Client: My target is a Sel1 repeat family protein from Eubacteriales, possibly a single domain of it: MESYYRLQYEILRLIDDGKISEAQQYLWKKVHQQDTDALAIIGFLYFYGVGLKKDEQKGKKILQEAVQKGNVVAADFIKNIE

My starting binder is a nanobody, numbered sequentially along the chain: QVQLQESGGGLVQAGGSLTLSCAVSGLTSSVKIMGWFRQAPGKEREFVAAIIWSSGSTYYTDSVKGRFTISRDNAKNTVFLQMNSLKPEDTAVYYCAANLLPLIIVIRRPEGYDYWGQGTQVTVSS

The predicted pose of the binder on its target:
């Protein structure tokens, strides 16, 4: 949970600084290292349109992939919206 | 099932102070983030302050930094908003809100909060 908060702090800081491409590159690098928290965060960025054009369907699809990989936060979210 | 009830609103002169309280009940162990939002007539709800329940870390909108303080009482499931140096622009209905997911990326967004109180009116006269 602490690393999950730390990841979000870094991403939000980058987005607030207007560095969207850097935020995405950082998250996708983590996903390639099998970080399911990073995958869930990407899904949330699309779902809510945080720094990205809002795309709920793409966000939900990415979050469902994170659920398949065992991410608890994504699973809790998907339960809440269904 | 989380229930939120605000209190402490009222009429105050510019430069004055108020303390808002938010009593949290129900499944309180599920709460991850608590926030305060406000809504002036004809405007959308806007973020004021938030606190991460586990760490005590706080966030503020720029217009209230240095004047407002969000805090929590560890023993009573209560969140406070201390409002100092109040301005007429602070006039609004103030809402507390609870987010049951640890989603800091939406901490300033009303859409990120699952439960809301009924609101308490704060009116700042000149």
């Amino acid at each position: 949970m602490e690393s999950y908060y730390r990841l979000q702090y870094e991403i939000l800081r980058l987005i607030d600084d207007g560095k969207i491409s850097e935020a995405q590159q950082y998250l996708w690098k983590k996903v390639h290292q099998q970080d399911t928290d990073a995958l869930a965060i990407i899904g949330f960025l699309y779902f809510y349109g945080v720094g990205l054009k809002k795309d709920e369907q793409k966000g939900k699809k990415i979050l469902q992939e994170a659920v398949q990989k065992g991410n608890v936060v994504a699973a809790d979210f998907i339960k809440n919206i269904e | 099932q989380v229930q939120l009830q605000e209190s402490g609103g009222g009429l105050v002169q510019a430069g004055g102070s108020l303390t808002l309280s938010c009593a949290v009940s129900g499944l309180t162990s599920s709460v991850k983030i608590m926030g305060w939002f406000r809504q002036a007539p004809g405007k959308e709800r806007e973020f004021v302050a938030a606190i991460i329940w586990s760490s005590g870390s706080t966030y503020y909108t720029d217009s209230v930094k240095g004047r407002f303080t969000i805090s929590r009482d560890n023993a009573k499931n209560t969140v406070f908003l201390q409002m100092n140096s109040l301005k007429p622009e602070d006039t609004a209905v103030y809402y507390c809100a609870a987010n049951l997911l640890p989603l800091i990326i939406v901490i300033r967004r009303p859409e990120g909060y699952d439960y809301w109180g009924q609101g308490t009116q704060v009116t700042v006269s000149s």

What does the site look like?

Consultant: It is mostly helical, with a loop at target Y48's far side carrying G49 and V50. The binder's CDR3 runs across target Y5, Q8, F44, Y48 and F77, while CDR2 rests on target Y9. All structures and effects of substitutions here are inferred by computation, not measured. Each variant is compared with the reference, the best design so far.

Client: Is the binder's R109A variant likely to gain or lose affinity?

Consultant: Likely to lose a great deal. R109, in CDR3, hydrogen-bonds to the backbone of target Y48 and G49 and lies against V50. With alanine, no reliable complex is predicted, which suggests that this loop needs a long side chain able to donate hydrogen bonds.

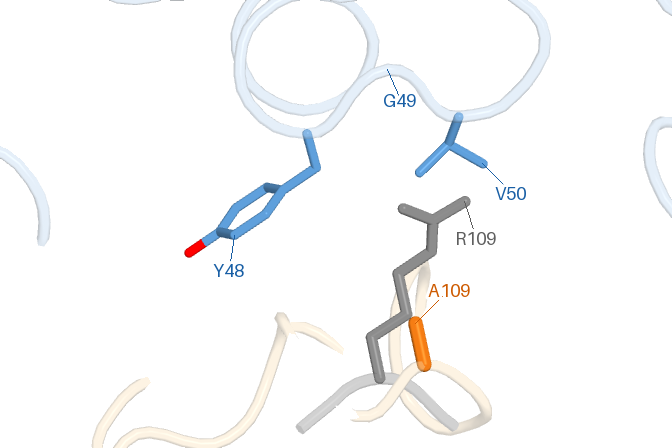
R109A near target Y48, G49 and V50, with the old side chain gray, the new one orange and target residues blue. In every panel, a dashed line is a polar contact in that particular model; the discussion ignores those that don't recur across predictions.

Client: Is S54N with L103G and G112R an upgrade or a downgrade?

Consultant: A steep predicted downgrade, with no dependable pose. Binder S54 and G112 only graze target Y5 and Y48, whereas L103 sits against F44. Losing that hydrophobic contact is a plausible cause, but the three substitutions cannot be separated.

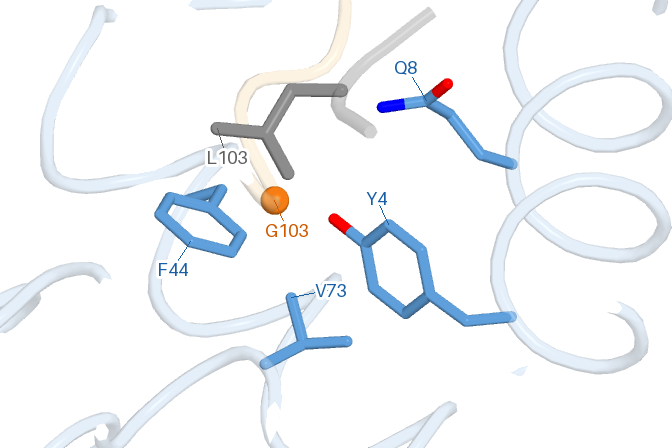
L103G with target Y4, Q8, F44 and V73.

Client: What's the verdict on L101Y with I104M?

Consultant: Unfavourable, with far weaker predicted binding. Binder L101 lies against target D76 and F77, and I104 nestles among Y5, Q8 and Y9, its backbone hydrogen-bonded to Q8. The variant finds no convincing placement, and either change of shape could be responsible.

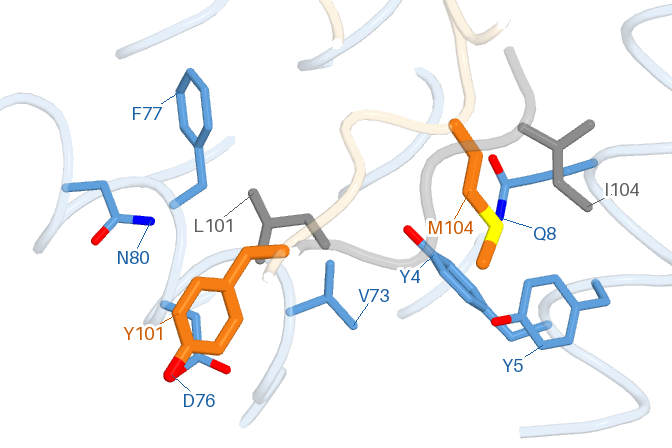
I104M and L101Y laid onto the earlier design's pose, with target Y5, Q8, D76 and F77.

Client: My colleague thinks L101Y alone binds more poorly than the reference. Is that true?

Consultant: Yes, much more poorly by prediction. Tyrosine is enough to leave the pose unresolved without any change at binder 104. I infer that the space beside target D76 and F77 suits leucine better than a broad, rigid ring.

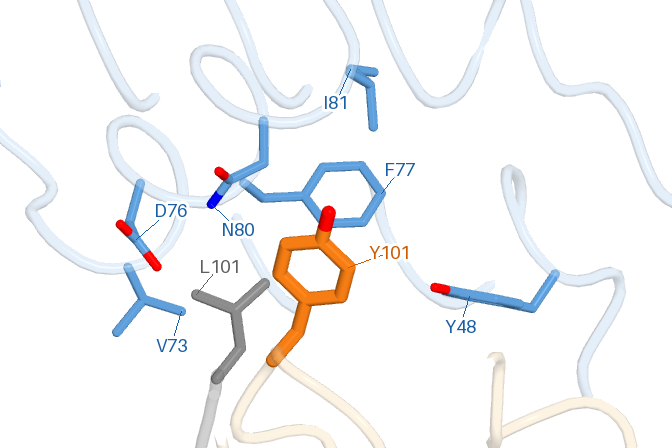
L101Y with target V73, D76, F77 and N80.

Client: Does L101N with L103F gain or lose affinity?

Consultant: It is expected to lose heavily, and no trustworthy complex emerges. Asparagine puts a polar amide where leucine meets target F77, while phenylalanine adds bulk beside F44. Either could spoil the fit.

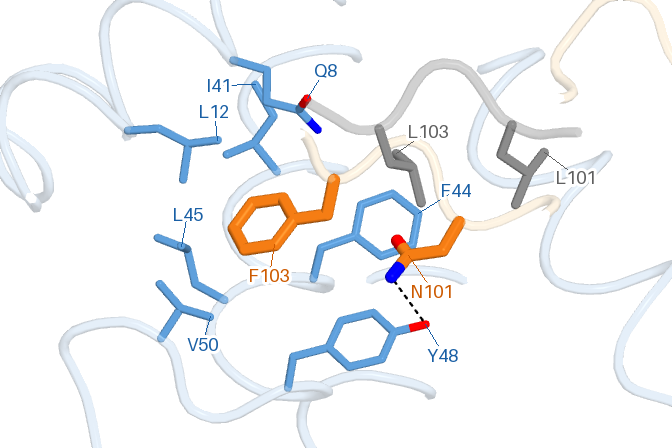
L103F and L101N, with target residues including F44, L45 and Y48.

Client: Upgrade or downgrade for P102L, I104W and I105M together?

Consultant: A major predicted downgrade. Binder P102 touches target Y4, Y5 and V73, I104 touches Y5, Q8 and Y9, and I105 touches Q8, F44 and L45. All three backbones hydrogen-bond to Q8. The variant has no settled pose, perhaps because proline and the branched isoleucines shape this stretch for those bonds.

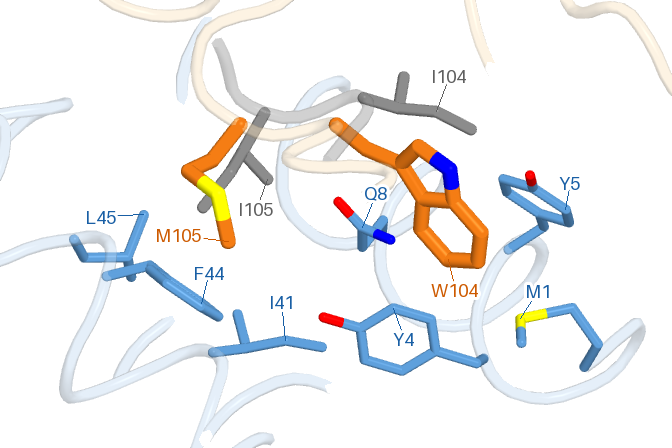
I104W and I105M laid onto the earlier design's pose, with target Y5, Q8, F44 and L45.

Client: What's the verdict on S57T?

Consultant: Favourable: predicted binding improves, and this becomes the reference. In CDR2, serine only brushes target Y9, while threonine packs against it. The added methyl group probably supplies nonpolar contact without giving up the hydroxyl.

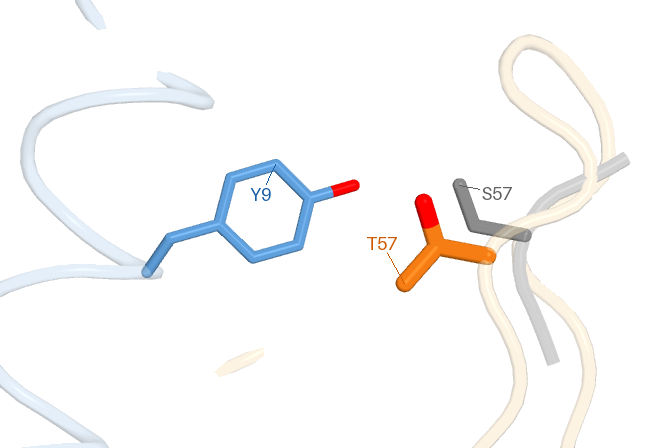
S57T beside target Y9.

Client: My colleague expects I52T to weaken binding. Do you agree?

Consultant: Yes, the prediction is weaker, so I52 stays in the reference. This CDR2 isoleucine leans on target Y9, but the smaller, more polar threonine leaves Y9 and just skims Y5. Binder P102 also gains contact with target M1 and loses a backbone hydrogen bond to Y4. Reduced packing may explain the drop in this background.

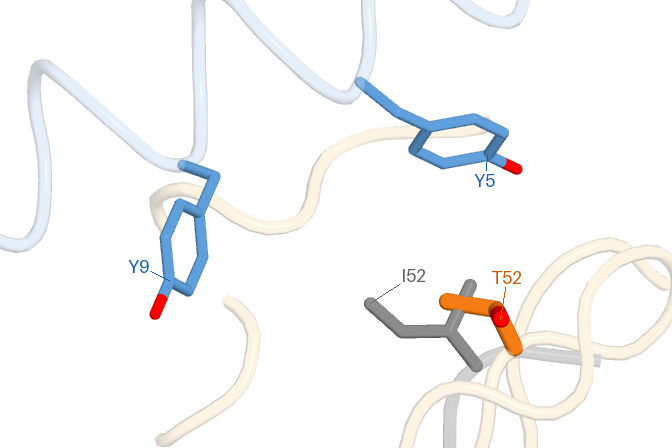
I52T with target Y5 and Y9.

Client: Would I104P with I107P gain or lose affinity?

Consultant: It is predicted to lose a lot, with no clear binding pose. Binder I107 hardly reaches target L12, but I104 packs among Y5, Q8 and Y9 and bonds to Q8 through its backbone. Proline lacks a backbone NH and restricts the chain, so either substitution could distort CDR3.

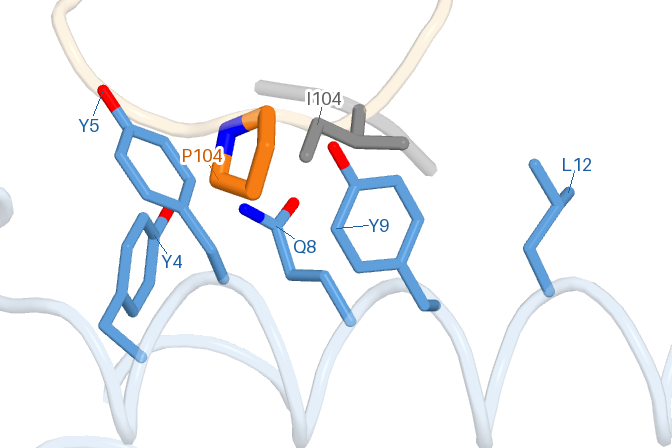
I104P laid onto the earlier design's pose, with target Y5, Q8, Y9 and L12.

Client: Is V106A with I107A an upgrade or a downgrade?

Consultant: A predicted upgrade, and both carry forward. A106 still meets target Y48, as valine does. A107 gives up a marginal touch on L12, and binder I105 now packs against L12. Trimming the pair may let the loop settle more closely, though neither substitution can take the credit alone.

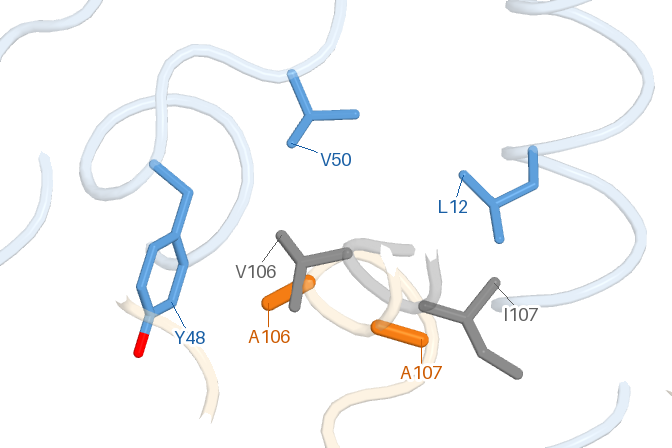
V106A and I107A with target L12, Y48 and V50.

Client: What's the verdict on P102E with R109G?

Consultant: Strongly unfavourable for modelled binding. E102 keeps target Y5 and the backbone bond to Q8, but loses proline's contacts with Y4 and V73. G109 drops the hydrogen bonds to the Y48 and G49 backbone, and a bond from binder D114 to target N80 disappears too. Several anchors go at once, so the blame cannot be divided.

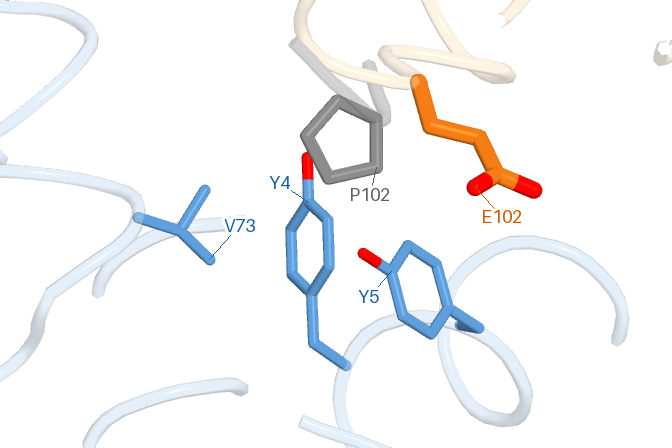
P102E with target Y4, Y5 and V73.

Client: My colleague suspects E111D binds more poorly than the reference. Is that so?

Consultant: No, it is predicted to bind more strongly and becomes the reference. Aspartate keeps glutamate's contact with target Y48 and adds a salt bridge to K54. The shorter side chain apparently places its charge better, even though binder R109 now sits near the similarly charged K54.

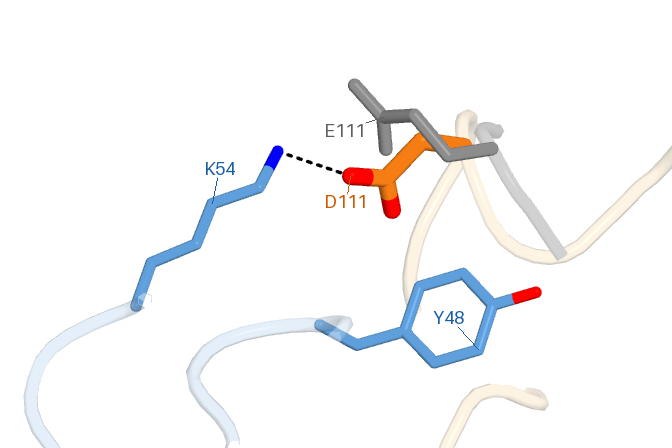
E111D with target Y48 and K54.

Client: Is L101F likely to gain or lose affinity?

Consultant: Likely to lose substantially. Phenylalanine retains target D76 and F77 and also reaches N80, but binder D114 loses its hydrogen bond to N80. The ring may crowd that corner. Since it fares badly just as tyrosine does, the hydroxyl is unlikely to be the whole problem.

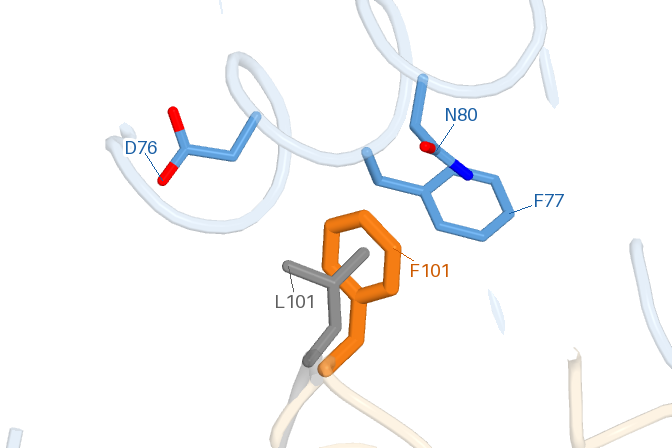
L101F with target D76, F77 and N80.

Client: Is L103Y an upgrade or a downgrade?

Consultant: A severe predicted downgrade. In the reference, binder L103 fits among target F44, Y48 and F77, while tyrosine yields no credible pose. Those aromatic walls seem to favor a medium aliphatic side chain over another ring.

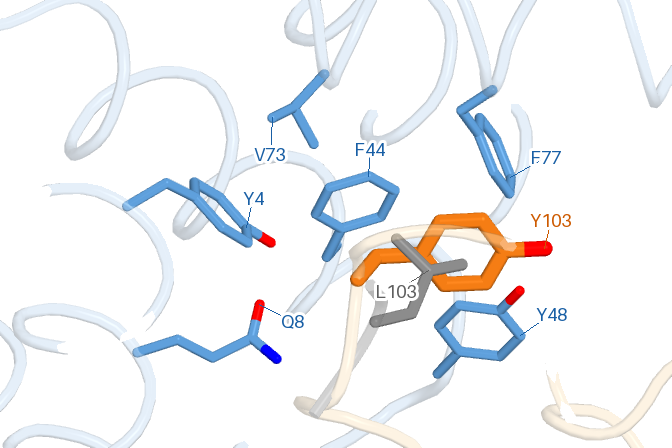
L103Y with target residues including F44, Y48 and F77.

Client: What's the verdict on L101I with D111W?

Consultant: Very unfavourable for predicted binding, and the complex is left uncertain. Isoleucine moves the branch point next to target D76 and F77. Tryptophan adds bulk by Y48 and cannot form the K54 salt bridge. This pair does not reveal whether L101I alone is tolerated.

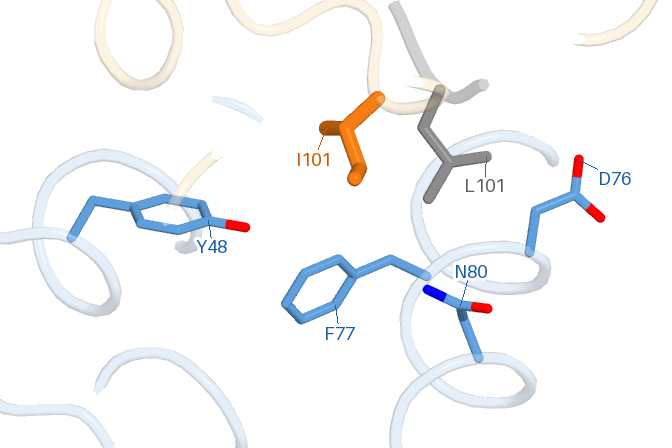
L101I laid onto the earlier design's pose, with target Y48, D76, F77 and N80.

Client: My colleague thinks I105L binds more poorly. What is your opinion?

Consultant: Your colleague's view matches the prediction, and the loss is large. Binder I105 packs against target Q8, L12, F44 and L45, with a backbone bond to Q8. Leucine has the same size and similar hydrophobicity, yet gives no stable placement. The position of the branch probably matters, for packing or for backbone shape.

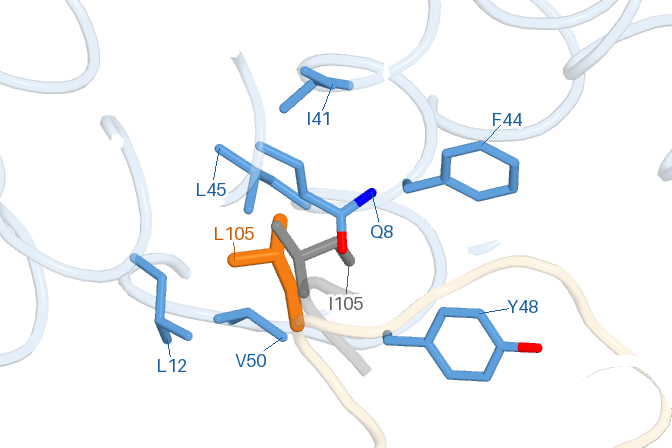
I105L with target Q8, L12, F44 and L45.

Client: Does I52T with R109K and G112A gain or lose affinity?

Consultant: It is expected to gain, and all three carry forward. T52 trades target Y9 for packing on Y5. K109 hydrogen-bonds to the G49 backbone and touches V50, replacing arginine's contacts with Y48 and its closeness to positive K54. A112 packs on Y48, which glycine scarcely reaches.

Elsewhere, binder I33 meets target Y5, T57 gains a backbone bond to Y9, and Y59 bonds to D16. The binder loses hydrogen bonds from S55 to Y9 and from P102 to Y4, along with L103's packing on Y48. Since I52T alone is predicted to hurt in an earlier background, it may depend on its context or simply be outweighed here.

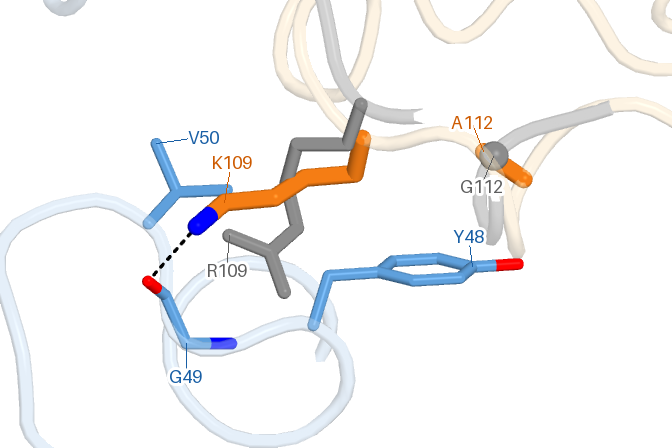
R109K and G112A with target Y48, G49 and V50.

Client: Which design is best overall?

Consultant: That last variant, which combines I52T, S57T, V106A, I107A, R109K, E111D and G112A. It has a confidently modelled interface and is predicted to bind far better than the start.

Its sequence is: QVQLQESGGGLVQAGGSLTLSCAVSGLTSSVKIMGWFRQAPGKEREFVAAITWSSGTTYYTDSVKGRFTISRDNAKNTVFLQMNSLKPEDTAVYYCAANLLPLIIAARKPDAYDYWGQGTQVTVSS

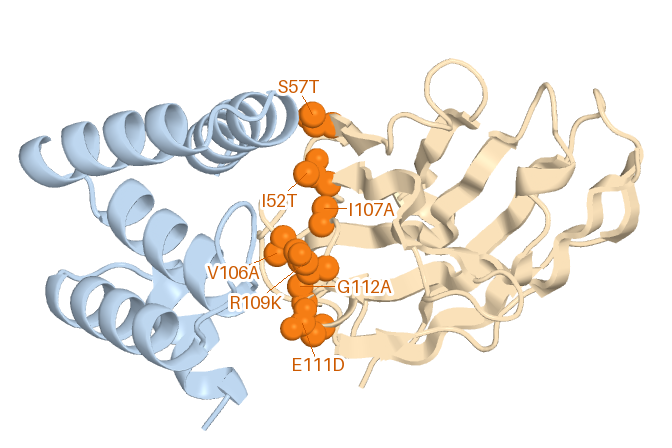
The final complex, with the target pale blue, the binder pale orange and side chains that differ from the start as orange spheres.

Client: So what does this target want from a binder?

Consultant: The predictions favor keeping the hydrophobic CDR3 core of L101, P102, L103, I104 and I105. It covers target Y5, F44, L45 and F77 and makes three backbone hydrogen bonds to Q8. The evidence is most direct for leucine at 101 and 103 and isoleucine at 105, because 102 and 104 change only in combinations.

Around that core, they favor small side chains: threonine at 57 against target Y9, and alanines at 106, 107 and 112, each supported only as part of a group. They also favor a long, basic residue at 109 for the target's loop backbone at G49, and aspartate at 111 for K54. Binder R108 pairs with target D16 in both the starting and final designs, though it is never varied.

The changes to avoid, on these predictions, are aromatic rings at 101 or 103, leucine at 105, and stripping the side chain from 109.